# Fitting an antibody to a mixed polar and hydrophobic surface of DnaA

A surface that mixes hydrocarbon with charge poses a chemical problem: a binder must cover the greasy parts without stranding polar groups away from water. Here that surface belongs to DnaA, the chromosomal replication initiator, from Sphingopyxis, and the binder is an antibody Fv. All structures and outcomes below come from prediction, and no affinity has been measured.

Target sequence: MTASPLDPRQLARDADAPLAVVRFLFAAAEDDPTLVRLIRGGALDQETVKLRRAIILVSKLHAYASLPQIGRALNRDHSSIQRSLNEAIQMLVEDASFRALCRQIVQTCARFRSAA

Starting antibody: VH: EVQLQESGPSLVKPSQTLSLTCSVTGDSITYLPWSWIRKFPGNKLEYMGYIDDEGDAKYHPSLKSRISITRDTSKNQHYLQLSSVTTEDTATYYCANAAGDYWGEGTLVTVSA VL: DIVLTQSPATLSVTPGDSVSLSCRASQSINSYVHWYQQKSHESPRLLIKYARVRESGIPSRFSGSGSGTDFTLSINSVETEDFGMYFCQQALDESVTFGGGTKLEIK

Co-folded model of the target and the binder:
Amino acid sequence: MTASPLDPRQLARDADAPLAVVRFLFAAAEDDPTLVRLIRGGALDQETVKLRRAIILVSKLHAYASLPQIGRALNRDHSSIQRSLNEAIQMLVEDASFRALCRQIVQTCARFRSAA
Amino acid sequence: EVQLQESGPSLVKPSQTLSLTCSVTGDSITYLPWSWIRKFPGNKLEYMGYIDDEGDAKYHPSLKSRISITRDTSKNQHYLQLSSVTTEDTATYYCANAAGDYWGEGTLVTVSA
Amino acid sequence: DIVLTQSPATLSVTPGDSVSLSCRASQSINSYVHWYQQKSHESPRLLIKYARVRESGIPSRFSGSGSGTDFTLSINSVETEDFGMYFCQQALDESVTFGGGTKLEIK
């Protein structure tokens, strides 16, 4: 059985979360529904945690999103989001590949335009 | 590279509506939220509001009754309207992205009789 | 609403001096503050994000520190191109606010 394709607008409505945050999630996941579910789930592997931190950071910086709003998009409470944001800020200082990941997520979202 | 340019009248009379356009050109990062900020004489900055990628706007509470931010995605343009202006609205008006790393050049609007 | 109070309003220095600019928030904003520079006839330029993270291309003489309610922008050995206005901005919530600014000027 194939799960319904994930639609960023529908997920944003269902989660009561800003569409911009959900679009960053889909950009980070490269539109892969399995990776979207892993990021929103409990996966603790280094790569998924890094993606989650990047989404949180760019959402706070580029989308005017509150910690609770980001939490609803990522299926996490706001205290977990705050801890992850603080970790992401530290990674911005220390990790060039993380800085590049954040830039890539923002650029990918900027390239998606709706058909008129 | 992304470029932002504000345009509109430089002189507006009291009680009229100030209308400005932000034109975004360059590559495709136009889907991010865009904001309007103004700088008063005396070097004070005021965040006015933003429009998100769904076309929904959020406004600073002090301006909520007389501000409108809209967009036309086919033209990559964002619009500011500020009604019932007074001389206190004399300022340089900027458009910028949420992160603050892209700003327009700014346009001075003088409100004078 | 969160109020940001910047002090001093004006800081007069000689090139080569090291300076600290203060931004105090009316309530805790964690580390969620950004710093901008604005020179005469220019648009604002992002210097520091999240209290301590230098933006790409910003010289290392600029640094930021603080958390909670008290934040500092430090300039180690001021250069002539550093004179101008400096603003802090809170980034805790959607109600974006700026501090009143500090003017850094030549003595």

Numbering is sequential along each chain and follows no antibody convention. Initially, the heavy chain meets target R9, A20, R23 and F24 and surrounds the loop residue Y64, while the light chain covers helical target residues including L57, L61, L85 and I89. Each candidate is compared with the parent sequence, the best design up to that point.

## Heavy S28G, Y31F and D53P

With these mutations, the modelled interaction is essentially unchanged, and the parent sequence stays. Heavy F31 keeps the tyrosine's contact with target R113 but loses R23 and F112. Heavy P53 gives up packing on target A20 and a salt bridge to R23, while position 28 remains peripheral. Why these losses cost so little is unclear.

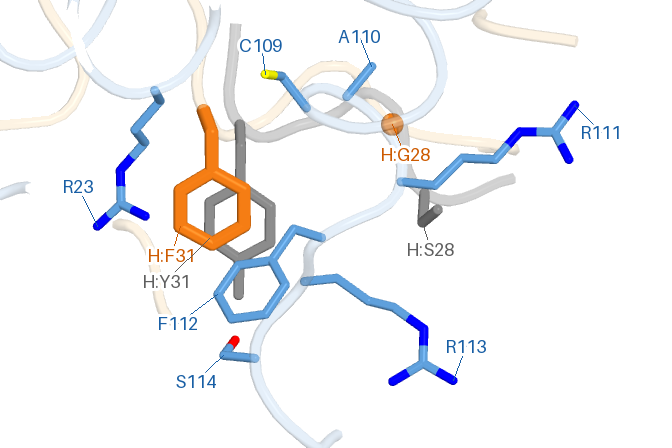
Heavy Y31F and S28G near target R23 and C109–S114, with old side chains gray, new ones orange and target residues blue. In every panel, a dashed line is a polar contact in that particular model; the text follows the consensus of the predictions, so the two can differ.

## Heavy Y102F and light Y32L

The modelled interaction gets stronger, and this candidate becomes the parent sequence. Light L32 trades the tyrosine's hydrogen bond to target N86 for packing against K60, retaining L85. Leucine plausibly suits the hydrocarbon stem of that lysine. Elsewhere, heavy A98 gains a backbone hydrogen bond to target Y64, and light Y50 bonds to the backbone of target L57 and reaches L92. Heavy position 102 has no steady contact either way, though its contribution cannot be excluded.

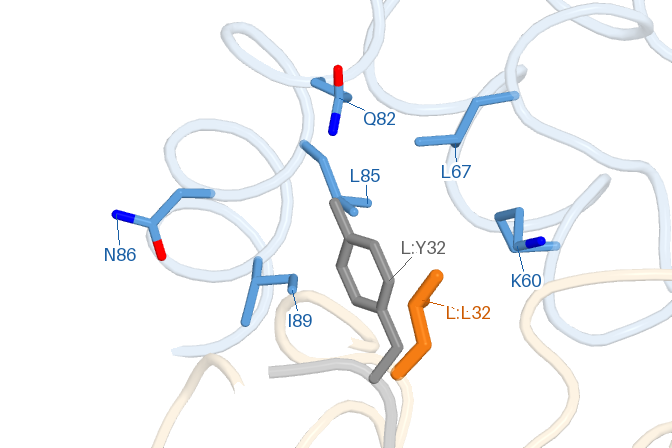
Light Y32L among target K60, L85, N86 and I89.

## Heavy T30S and A99G, light K49R

Here the modelled interaction becomes much weaker. Heavy A99 packs against target L61 and H62, which glycine only grazes. Losing the methyl group and loosening the loop may outweigh the new contacts of light R49 with target L61 and light R52 with target V93. Heavy S30 merely brushes target R113.

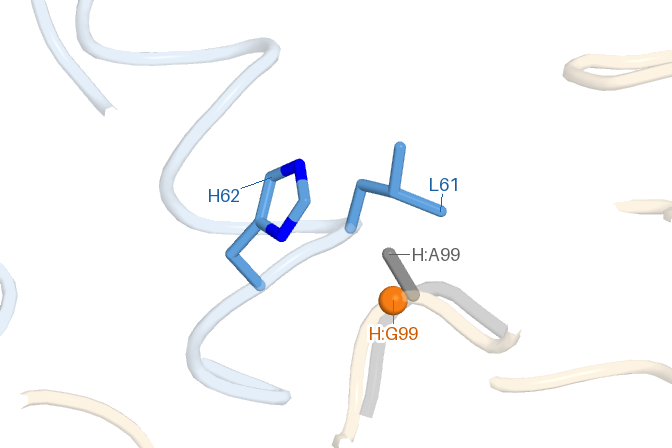
Heavy A99G beside target L61 and H62.

## Heavy D101A, light S31L and V96P

This combination yields a far weaker modelled interaction. Light L31 adds packing on target I89, light P96 still meets target Y64, and heavy position 101 has no steady contact. However, light R52 loses target I89 and Q90, and heavy Y47 loses its hydrogen bond to target Y64. Crowding by leucine or altered loop shapes could be responsible.

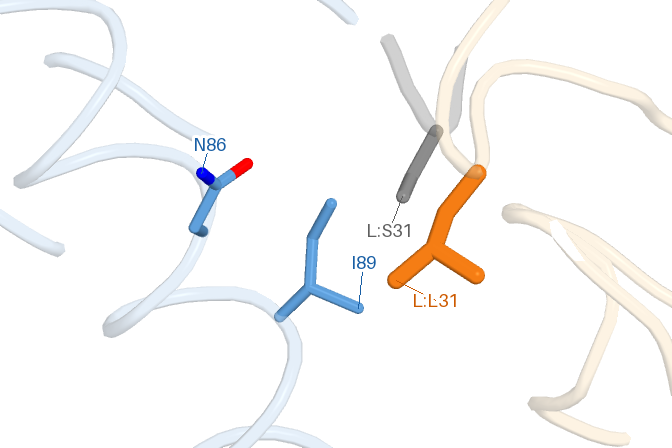
Light S31L beside target N86 and I89.

## Heavy L32Y and light L92F

The modelled interaction weakens sharply, and no reliable complex emerges. In the parent sequence, heavy L32 rests on target F24 and A110, and light L92 bonds through its backbone to target K60. Either aromatic ring may be too bulky, but the new contacts are unknown.

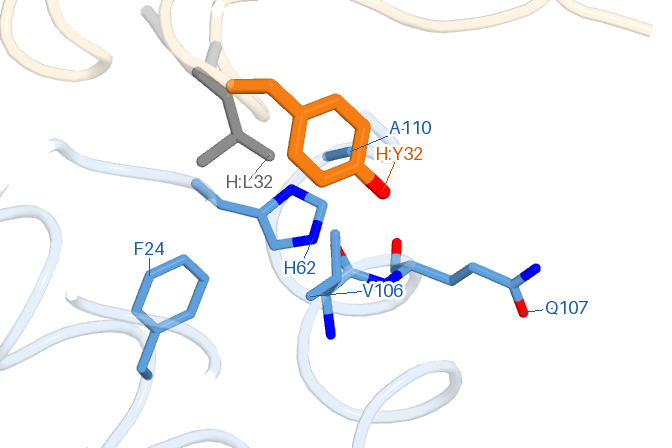
Heavy L32Y, overlaid on the parent pose, near target F24, V106 and A110.

## Heavy D27N, light L32K and V53H

A much weaker modelled interaction results, with an uncertain placement. Heavy D27 only skirts target A110–F112, whereas light L32 covers target K60 and L85, and light V53 covers target L92. Putting one lysine beside another and making two hydrophobic contacts more polar are plausible causes.

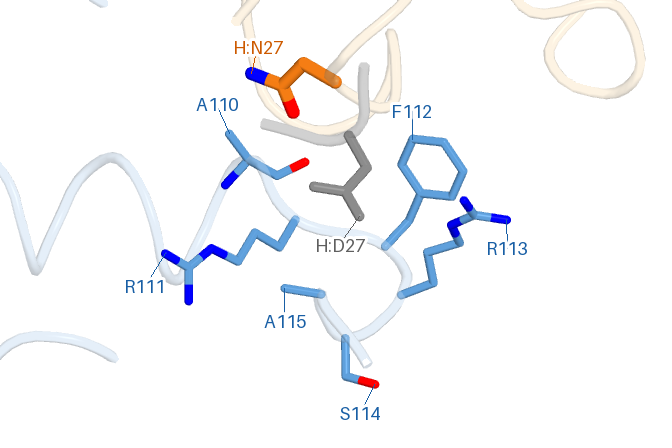
Heavy D27N, overlaid on the parent pose, near target A110–A115.

## Heavy D27Q, Y31D and E54I

Again the modelled interaction is far weaker, and the antibody finds no dependable position. Beyond the marginal change at heavy 27, the mutations remove the heavy Y31 ring from target R23 and the heavy E54 carboxylate from target R9. Isoleucine might preserve packing on target L19, but cannot form that salt bridge.

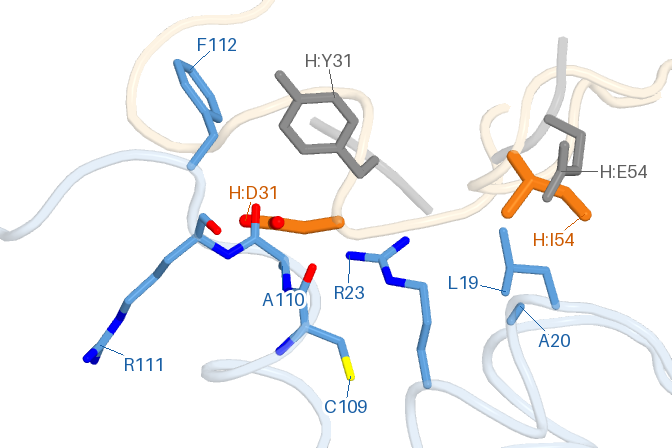
Heavy Y31D and E54I, overlaid on the parent pose, near target L19, A20 and R23.

## Heavy T30N and S35V

These mutations leave the modelled interaction about level, so the parent sequence is retained. Heavy position 30 still lacks a steady contact. Heavy V35 packs on target Y64, which serine only grazes, but the hydrogen bond from heavy Y47 to that tyrosine disappears. Gain and loss may cancel.

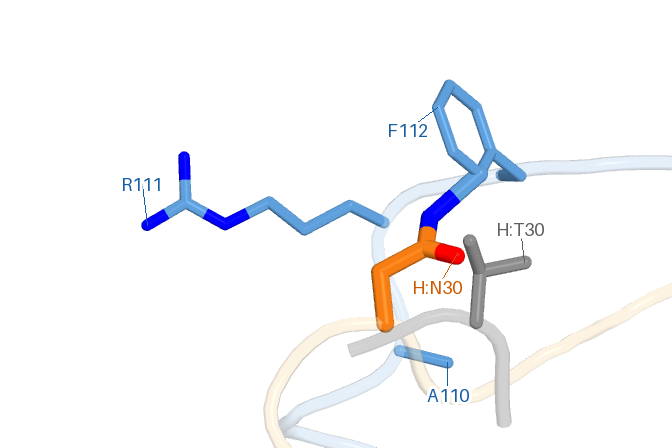
Heavy T30N near target A110, R111 and F112.

## Heavy D27G and D53N, light L92A

The modelled interaction gets markedly weaker. Heavy N53 keeps target A20 but loses the salt bridge to R23, and heavy G27 brushes only target A110. Light A92 retains its backbone bond to target K60, yet light A91 loses its own, and light R52 leaves target I89. Since the D53P candidate loses the same salt bridge without a net penalty, that loss alone is an insufficient explanation.

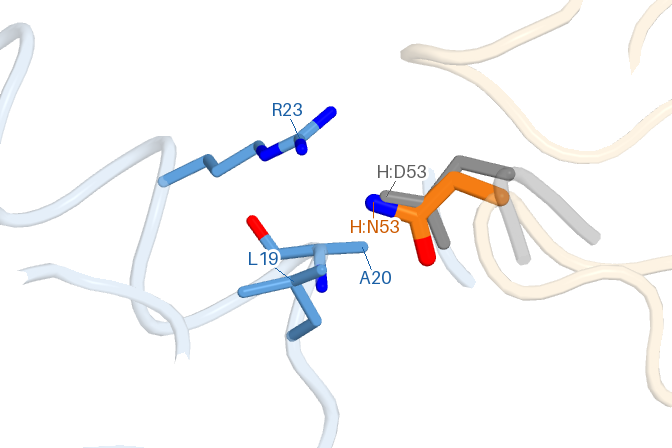
Heavy D53N beside target L19, A20 and R23.

## Heavy T30M, light Y50W and D93W

For this candidate the modelled interaction is weaker. Light W50 keeps target L57, L61 and I89 and adds K60, but loses L92 and, lacking tyrosine's hydroxyl, the bond to the L57 backbone. Heavy M30 and light W93 make little or no contact. The larger rings may shift the fit: heavy A98 loses its bond to target Y64, while light L32 and R52 slip off target K60 and I89, respectively.

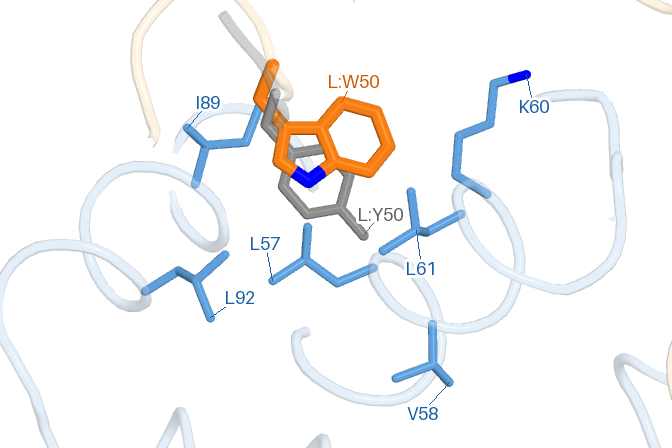
Light Y50W among target L57, K60, L61, I89 and L92.

## Heavy L32D, light L32Y and E94Y

The modelled interaction turns much weaker, leaving no trustworthy arrangement. Light Y32 restores a residue the starting design accommodates, and light E94 only grazes target Q69. Suspicion therefore falls mainly on heavy D32, which would bring a charge against hydrophobic target F24 and A110.

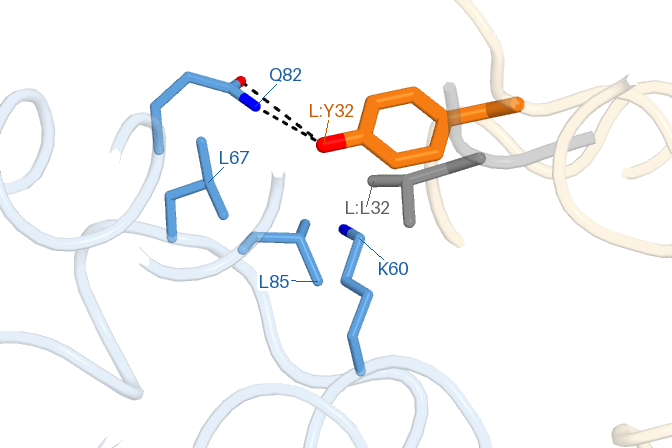
Light L32Y near target K60, L67, Q82 and L85.

## Heavy D27E and D53I, light R52I

Together these make the modelled interaction far weaker and the binding geometry unresolved. Heavy E27 conserves a peripheral charge, but the isoleucines can reproduce neither the heavy D53 salt bridge to target R23 nor the light R52 hydrogen bond to target Q90. Removing polar contacts from both chains may be too costly.

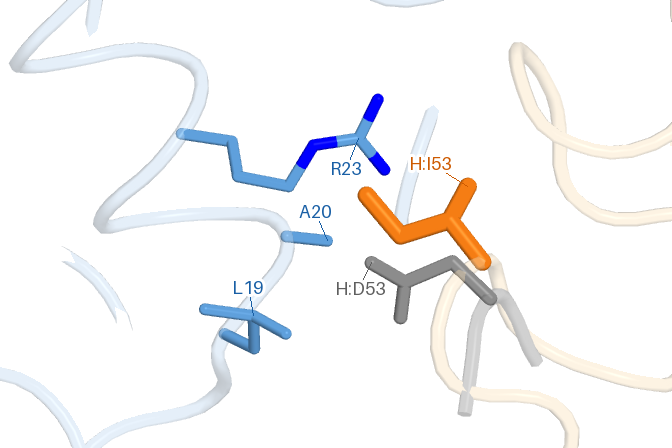
Heavy D53I, overlaid on the parent pose, near target L19, A20 and R23.

## Heavy P33F and A98S, light D93N

The modelled interaction strengthens, making this the new parent sequence. Heavy P33 packs only on target A63, whereas F33 spans A63 and A20, whose small side chains plausibly leave room for a ring. Heavy L32 also gains target V106. Heavy S98 holds target Y64 but loses H62, light N93 stays marginal, and light A91 loses its bond to target K60. The wider hydrophobic coverage probably outweighs these losses.

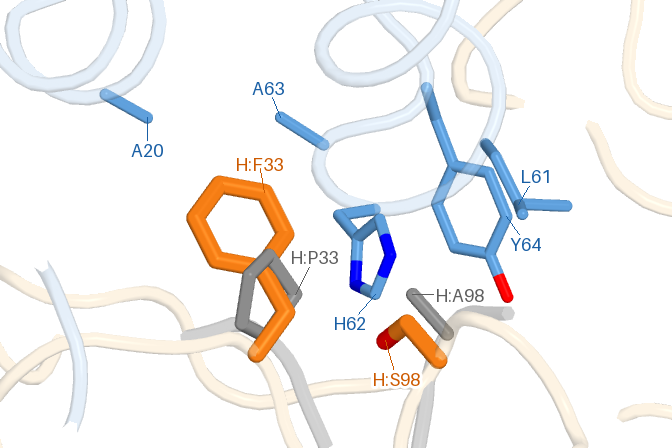
Heavy A98S and P33F around target A20, H62, A63 and Y64.

## Heavy D27N and S98A, light E94Q

A stronger modelled interaction follows, and the mutations are kept. Restoring heavy A98 recovers packing on target H62. Light Q94 preserves a backbone-to-backbone hydrogen bond with target Y64 and adds packing, perhaps because a neutral amide is easier to bury. Heavy N27 still rests on target A110, to which heavy S28 gains a backbone bond, although light L92 loses its bond to target K60. D27N is thus unlikely to explain the earlier weakening alongside light L32K and V53H.

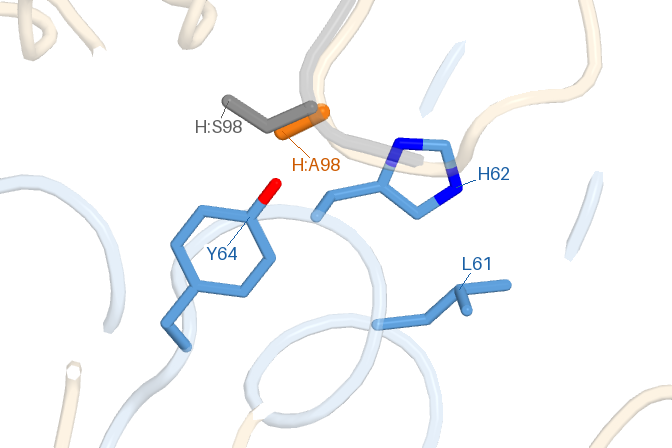
Heavy S98A beside target L61, H62 and Y64.

## Heavy Y50H and light Y50D

Replacing both tyrosines makes the modelled interaction much weaker. Heavy H50 still packs on target Y64, but light D50 retains only target I89, losing L57, L61, L92 and the backbone hydrogen bond. Heavy Y47 also leaves target Y64, and light H34 leaves target L61. A short, charged side chain appears ill suited to this leucine-rich patch.

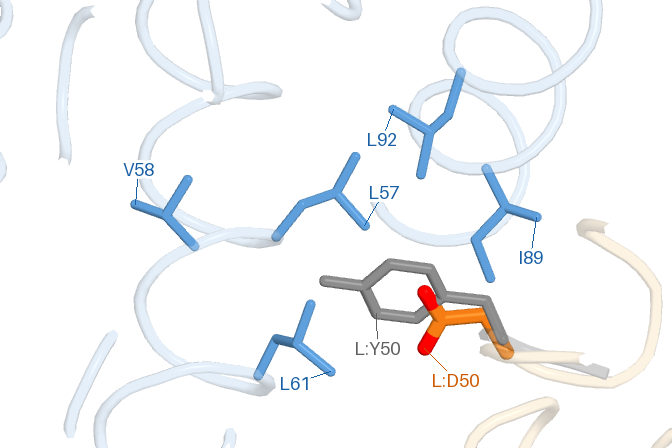
Light Y50D among target L57, L61, I89 and L92.

## What the site asks of a binder

The best design carries heavy D27N, P33F and Y102F with light Y32L, D93N and E94Q. Its modelled interaction is far stronger than at the start, and its interface is predicted with confidence.

Final antibody: VH: EVQLQESGPSLVKPSQTLSLTCSVTGNSITYLFWSWIRKFPGNKLEYMGYIDDEGDAKYHPSLKSRISITRDTSKNQHYLQLSSVTTEDTATYYCANAAGDFWGEGTLVTVSA VL: DIVLTQSPATLSVTPGDSVSLSCRASQSINSLVHWYQQKSHESPRLLIKYARVRESGIPSRFSGSGSGTDFTLSINSVETEDFGMYFCQQALNQSVTFGGGTKLEIK

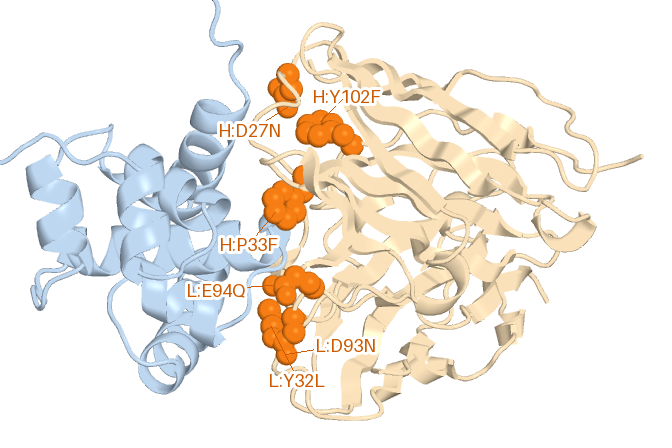
The final complex, with the target pale blue, the antibody pale orange and side chains that differ from the start as orange spheres.

Because mutations arrive in groups, preferences at single positions remain inferences. The predictions favor enclosing target Y64 with heavy Y47, Y50 and A98 and light A91, Q94 and V96, and keeping alanines at heavy 98 and 99 against target H62. They favor tyrosine at light 50, combining a ring for target L57, L61, I89 and L92 with a hydroxyl for the backbone. Leucines suit heavy 32, against target F24 and V106, and light 32, against target K60 and L85, while phenylalanine at heavy 33 covers target A20 and A63.

Around this core, the favored design keeps heavy D53 and E54 opposite target R23 and R9, heavy Y31 along the target's arginines, and light R52 bonded to target Q90. The predictions argue against charges at either position 32 or at light 50, larger rings at heavy 32 or light 50, glycine at heavy 99, and removing several polar contacts at once.